Designing a minibinder against ATPase P from Vibrionaceae

The surface covered by the binder consisted of exposed strands and the neighboring helices and loops of ATPase P from Vibrionaceae (possibly a single domain of the protein). It mixed acidic and polar side chains with aromatic and aliphatic ones. All structures and binding outcomes here were computed predictions, and none was measured in an assay.

Target sequence: MIDINIPGKGDCQIKSLVLDFNGTLARDGELLTGIKSRLTALSALVDIYVVTADTFGSVCEMVDHLDVTVHILDKGNETEGKLNFINQLQPEHVCAIGNGQNDAAMLKAANISIAVIGGEGVSTQALLSANLITRSIDEALDLLIKPLRLKATLRY

Starting binder, 68 residues: QKSSSSSEESLEATLRKLFQRAKNKIAFAFKNFKNGGGSPKDFIRNVKHIIRNFLKRVAKIIAEEFLQ

The predicted pose of the binder on its target:
Amino acid sequence: MIDINIPGKGDCQIKSLVLDFNGTLARDGELLTGIKSRLTALSALVDIYVVTADTFGSVCEMVDHLDVTVHILDKGNETEGKLNFINQLQPEHVCAIGNGQNDAAMLKAANISIAVIGGEGVSTQALLSANLITRSIDEALDLLIKPLRLKATLRY
Amino acid sequence: QKSSSSSEESLEATLRKLFQRAKNKIAFAFKNFKNGGGSPKDFIRNVKHIIRNFLKRVAKIIAEEFLQ
């Protein structure tokens, strides 16, 4: 669990990290480099989920060496599917990270949410729904590994 | 073996918590499959992944206990 008090927001007890795959952990369908050590460190603290509409399980193979669980969504209903998953995990205990327009509802629902610009861009709806914006997934994950950065950014 | 209950109980409690978390993840994966989220192959791969990650964490915790 990541436990942090953020003045103005309150006590945050994060038990689950929910990550979009395409545009967030991946660019052009390839897993980004440098995330393995960060996800390994975080897996000791939180349950990590990767959400995707990938129907052939290729995401499972790409993340096989990571300590993550893949949650597969129905195509054509990704926005609702992501939101429903956040609600099953109790949104007050969730940190969500995404970049796409279909992430906006889950980013709004999660207690802590980060929109990542990344190499594939970020939708304005994702930006407007998130608590924070970072330039990369590495910087987003570092906010959780070093939660005093998270506190300093969100206090008030 | 040490007769102290605090270290042994902490290891047992930690392993129980990991097992319960793995069970819950498999239950989520099964619910996802039943609701049309992926093929039977996707479900099986996800379960294999959950079990592999559970075993890796168990092995790490046991190794850390021996190293103090």

The starting design could not be placed reliably on the target, so none of its residues had dependable contacts. Each candidate was made from the best design so far and compared with it.

G36H replaced a glycine in the binder's first helix. The variant was predicted to be a worse binder than the starting design. It had no reliable placement either, so contacts could not explain the result.

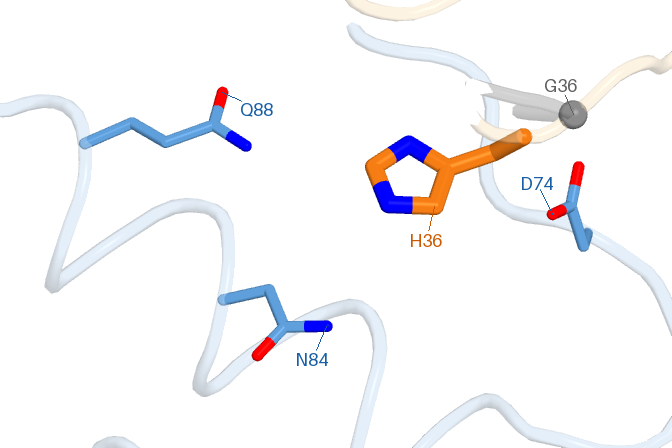
G36H near target Asp74, Asn84 and Gln88, with the old side chain gray, the new one orange and target residues blue. These views use one predicted model apiece and draw its polar contacts as dashes; the text follows the consensus of the predictions, so the two can differ.

R21L and N32A exchanged two polar residues of the first helix for nonpolar ones. Introducing them decreased the predicted affinity. The binding position stayed uncertain, and the two effects could not be separated.

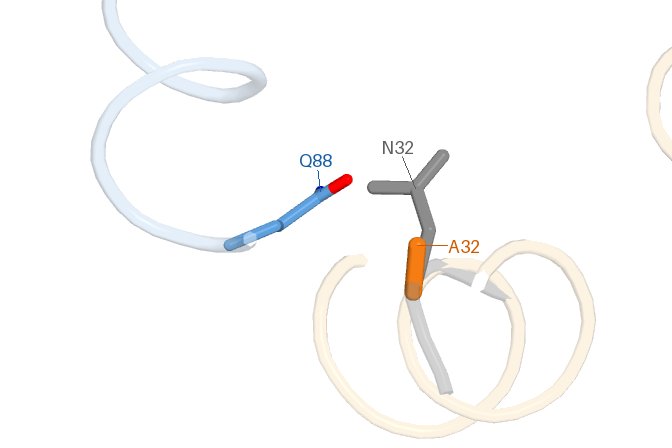
N32A beside target Gln88.

D42G and N46Q removed an acid and lengthened an amide in the second helix. With both in place, the binder underperformed the starting design in the model and found no settled position. Glycine may have weakened the helix, although it was not tested alone.

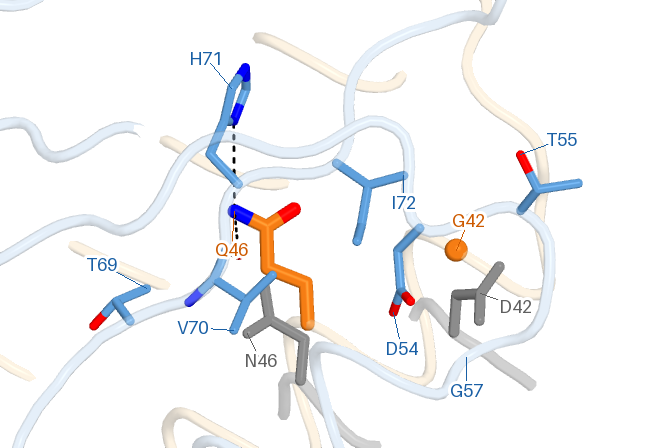
D42G and N46Q near target Asp54 and Thr69 to Ile72.

K25H swapped a flexible, positive side chain in the first helix for a shorter ring. This candidate was a worse binder by prediction, with no trustworthy contacts to show why.

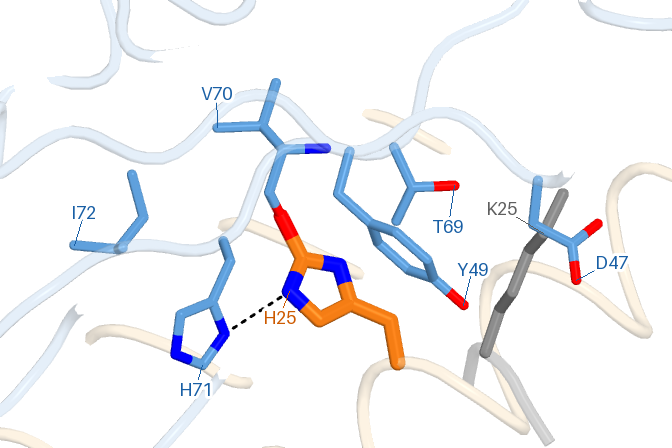
K25H near target Asp47, Tyr49 and Thr69.

I50R put a charge at a hydrophobic position in the second helix. The mutation lowered the computed affinity, and the binder's placement remained unresolved.

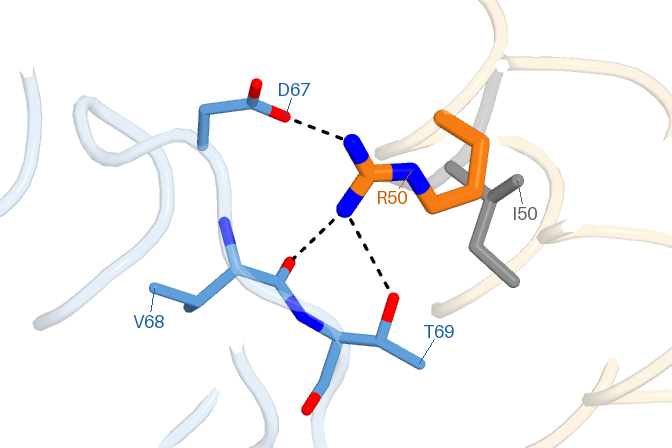
I50R near target Asp67, Val68 and Thr69.

R21Q changed the first-helix arginine to a neutral amide. The variant was predicted to underperform the starting design and had no dependable placement. Both candidates lacking this arginine fared worse, perhaps because its charge suited the acidic target.

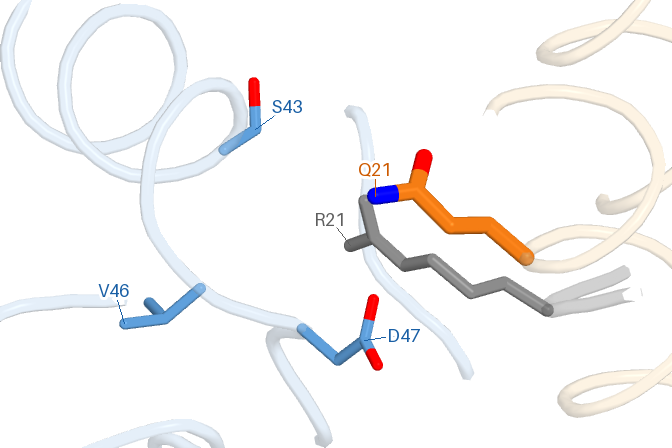
R21Q near target Ser43, Val46 and Asp47.

R57A trimmed an arginine in the second helix to a methyl group. The result was modelled as a worse binder, again without an interface reliable enough to interpret.

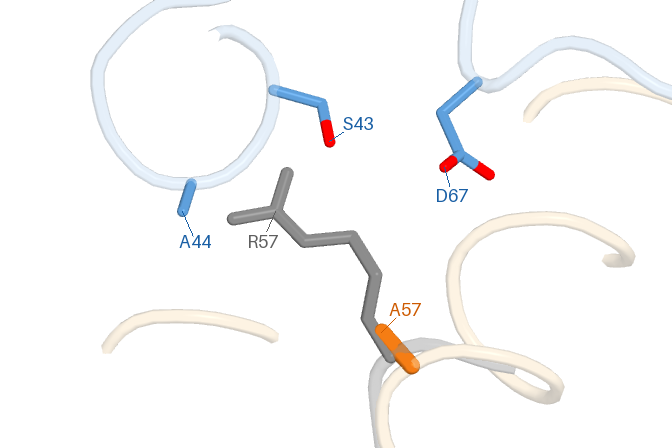
R57A near target Ser43, Ala44 and Asp67.

R45E and R57Y made one second-helix arginine acidic and another aromatic. Together they decreased the predicted affinity and left the binding position undefined. Losing positive charge may have been unfavorable against so many target aspartates.

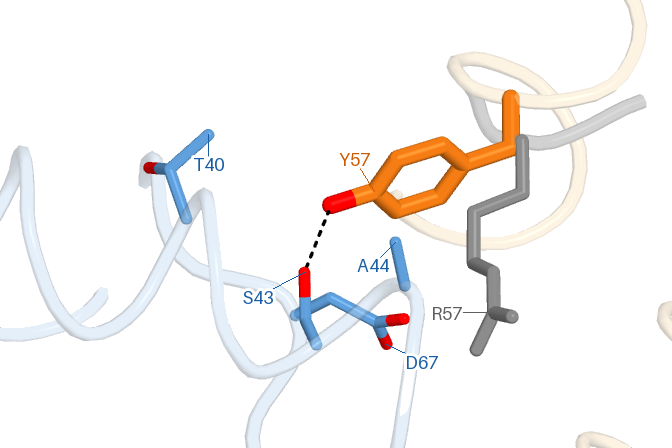
R57Y near target Thr40, Ser43, Ala44 and Asp67.

N32G removed a side chain from the first helix. With it in place, the binder was computed to underperform the starting design. No firm placement emerged to explain this, though glycine generally destabilizes helices.

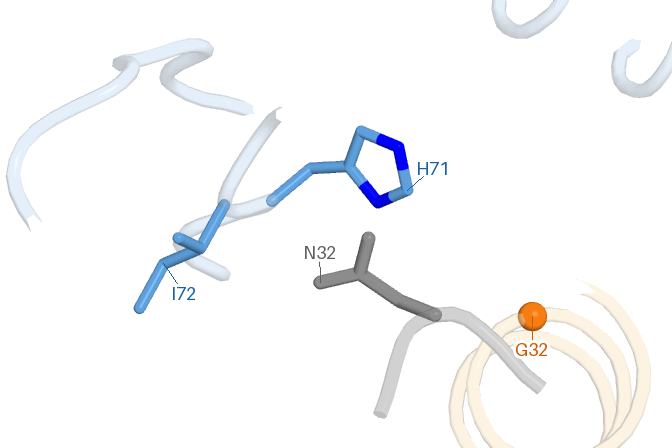
N32G near target His71 and Ile72.

D42N turned the second-helix aspartate, which had no dependable contacts, into an amide of similar size. The variant was predicted to be a better binder and became the best design so far. It now adopted a defined position, with binder Asn42 resting against target Ile72 and hydrogen bonding to target Asp74. The mutation probably replaced repulsion between two acids with a hydrogen bond. The earlier glycine had also removed the charge, but had no side chain to make that bond.

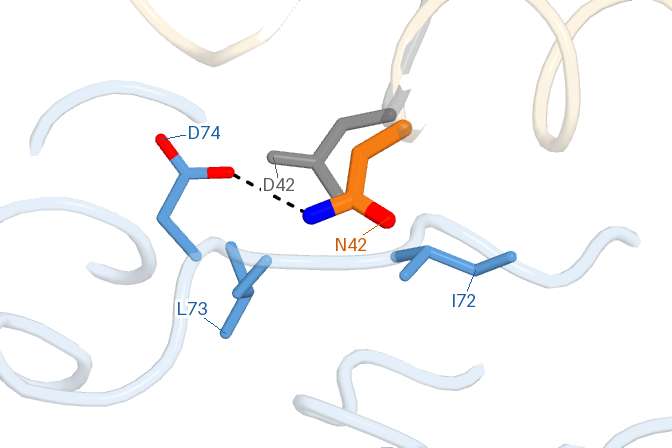
D42N beside target Ile72, Leu73 and Asp74.

I50R was tried again, now in a design where binder Ile50 grazed target Thr69. Introducing it greatly decreased the predicted affinity, and the defined placement was lost. So slight a contact hardly explained this. Since arginine fared worse in both backgrounds, the isoleucine may have been supporting the packing of the binder's own helices.

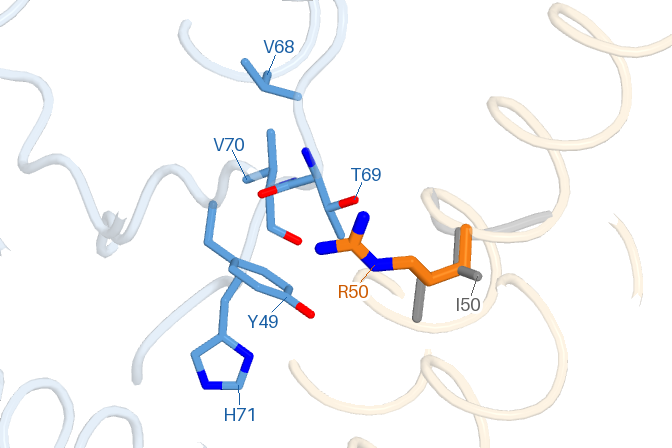
I50R near target Tyr49 and Val68 to His71.

F28L shrank a first-helix residue that lay against target Phe85, Gln88 and Leu89. With leucine in place, the binder outperformed the best design so far by a large predicted margin, and the mutation was kept. Binder Leu28 retained those contacts and added target Tyr49. Binder Lys31 also came to rest on target Gln88, while binder Asn32 lost a hydrogen bond to target His71. The smaller, branched side chain probably fitted this largely hydrophobic patch better than a rigid ring, letting the helix settle.

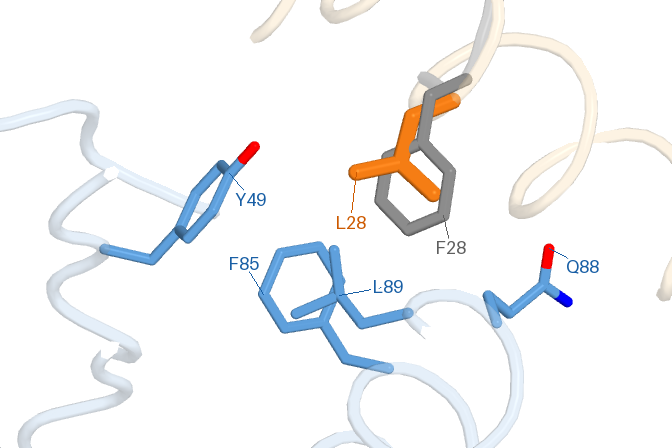
F28L among target Tyr49, Phe85, Gln88 and Leu89.

H49Q replaced a second-helix histidine that touched target Cys60. The variant was a better binder in the prediction and was carried forward. Binder Gln49 lay against target Thr69 and Val70 instead, and hydrogen bonded to the Val70 backbone. A flexible amide was probably better able to reach the exposed edge of that strand.

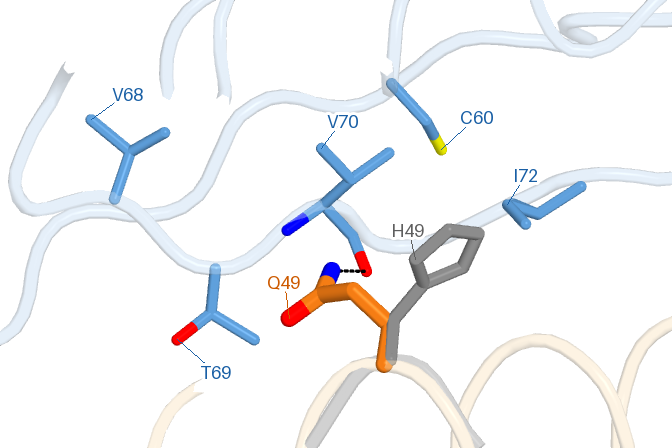
H49Q near target Cys60, Thr69 and Val70.

L28F and K31A restored the ring and shortened a nearby lysine. Binder Leu28 had contacted target Tyr49, Phe85, Gln88 and Leu89, and binder Lys31 had leaned on Gln88. Introducing the pair sharply decreased the computed affinity. The phenylalanine lost target Tyr49, the alanine only brushed target Gln88, and binder Asn35 lost its hydrogen bond to Gln88. This agreed with the earlier preference for leucine, but the alanine's share of the loss was unknown.

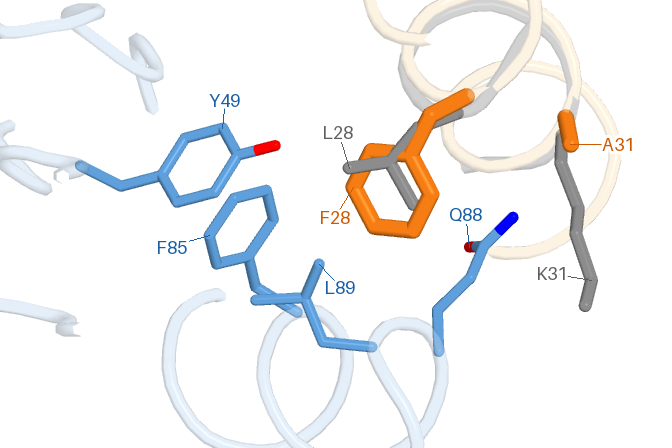
L28F and K31A near target Tyr49, Phe85, Gln88 and Leu89.

F30W and N32A both altered the first helix. Binder Phe30 had no lasting target contact, while binder Asn32 touched target His71 and Gln88. With both mutations, the binder was predicted to outperform the best design so far, and both were kept. Binder Trp30 also lacked a lasting contact, and the backbone of binder Ala32 hydrogen bonded to target Asn84. Alanine may have steadied the helix or allowed a closer approach, and tryptophan may have improved internal packing. Neither could be credited alone, and N32A had earlier been part of a losing pair in a different background.

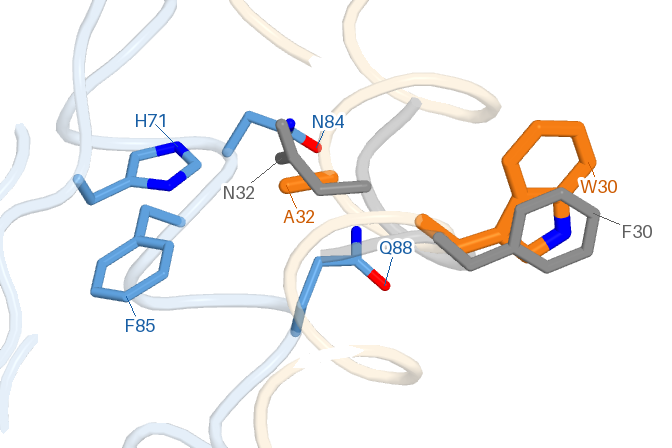
F30W and N32A near target His71, Asn84, Phe85 and Gln88.

K25N shortened a binder lysine that lay against target Thr69 and hydrogen bonded to it. The variant was predicted to bind about as well as the best design so far and was not adopted. Binder Asn25 kept a hydrogen bond to Thr69, added one to target Tyr49 and packed against that ring instead. Binder Gln49 meanwhile moved from target Val70 to Cys60. The gains and losses apparently balanced.

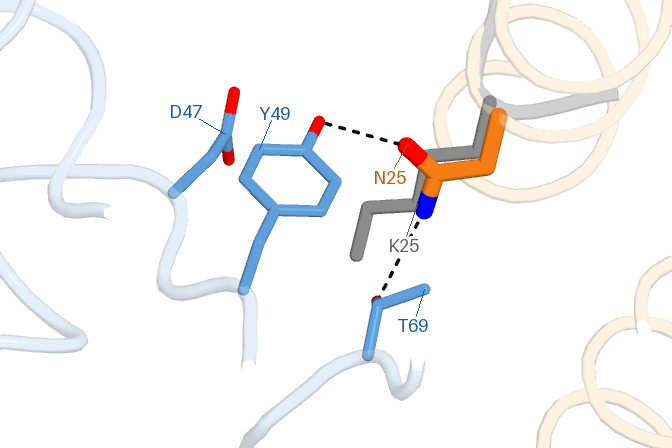
K25N near target Asp47, Tyr49 and Thr69.

G37H added a ring in the binder's loop, where glycine had only glancing contact with target Asp74. It left the predicted affinity essentially unchanged and was not kept. The histidine made equally little contact, although binder Asn42 gained a hydrogen bond to the target Leu73 backbone. The position was probably too peripheral to matter much.

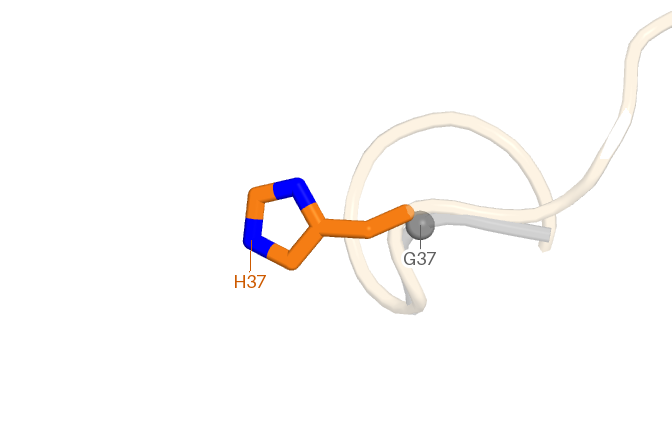
G37H, with no target residue close enough to be drawn.

S39Y enlarged a loop serine that hydrogen bonded to target Asp74 through both its backbone and its side chain. With tyrosine there, the binder fell far below the best design so far in the prediction and could no longer be placed reliably. The bulky ring probably could not hold its hydroxyl close enough to the backbone to preserve the paired bonds.

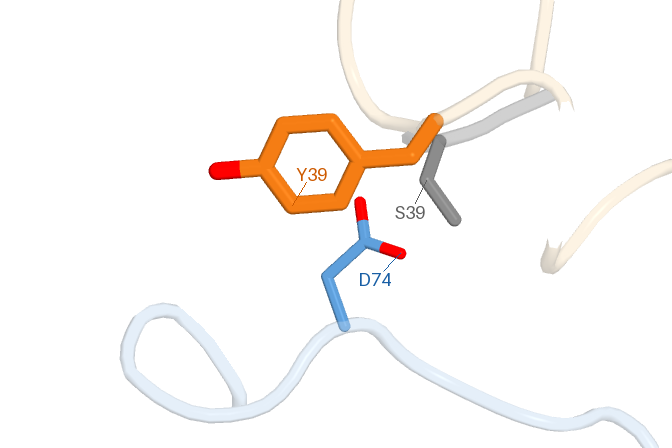
S39Y beside target Asp74.

The best design overall carried F28L, F30W, N32A, D42N and H49Q. It had a confidently modelled interface and was predicted to bind far better than the starting design.

Final binder: QKSSSSSEESLEATLRKLFQRAKNKIALAWKAFKNGGGSPKNFIRNVKQIIRNFLKRVAKIIAEEFLQ

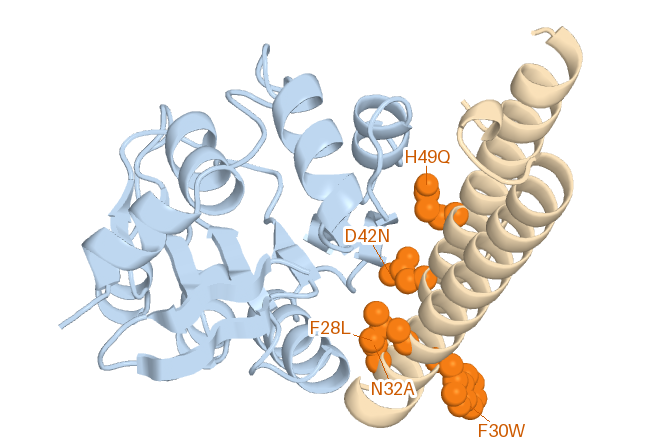
The final complex, with the target pale blue, the binder pale orange and side chains that differ from the start shown as orange spheres.

The predictions favored two features most clearly. One was leucine rather than phenylalanine at binder position 28, against target Tyr49, Phe85, Gln88 and Leu89. The other was small, neutral hydrogen-bond donors facing target Asp74, supplied by binder Ser39 and Asn42.

Along the target strand, the predictions favored polar side chains able to pack and hydrogen bond: glutamine at binder position 49 against Val70, and lysine or asparagine at 25 against Thr69. In the final model, binder Asn46 and Asn53 bonded to the backbone of target Ile72 and Val68. Binder Lys31 and Asn35 held target Gln88, and Ala32, favored together with Trp30, reached target Asn84 through its backbone. Positive side chains met the surrounding acids, with binder Arg21 at target Asp47, Arg45 at Asp54, and Arg52 and Lys56 at Asp64, although none of these salt bridges was tested once the interface had formed.

The choices to avoid, according to the predictions, were aspartate at binder position 42, a bulky ring at 39, phenylalanine at 28 and arginine in place of the hydrophobic residue at 50.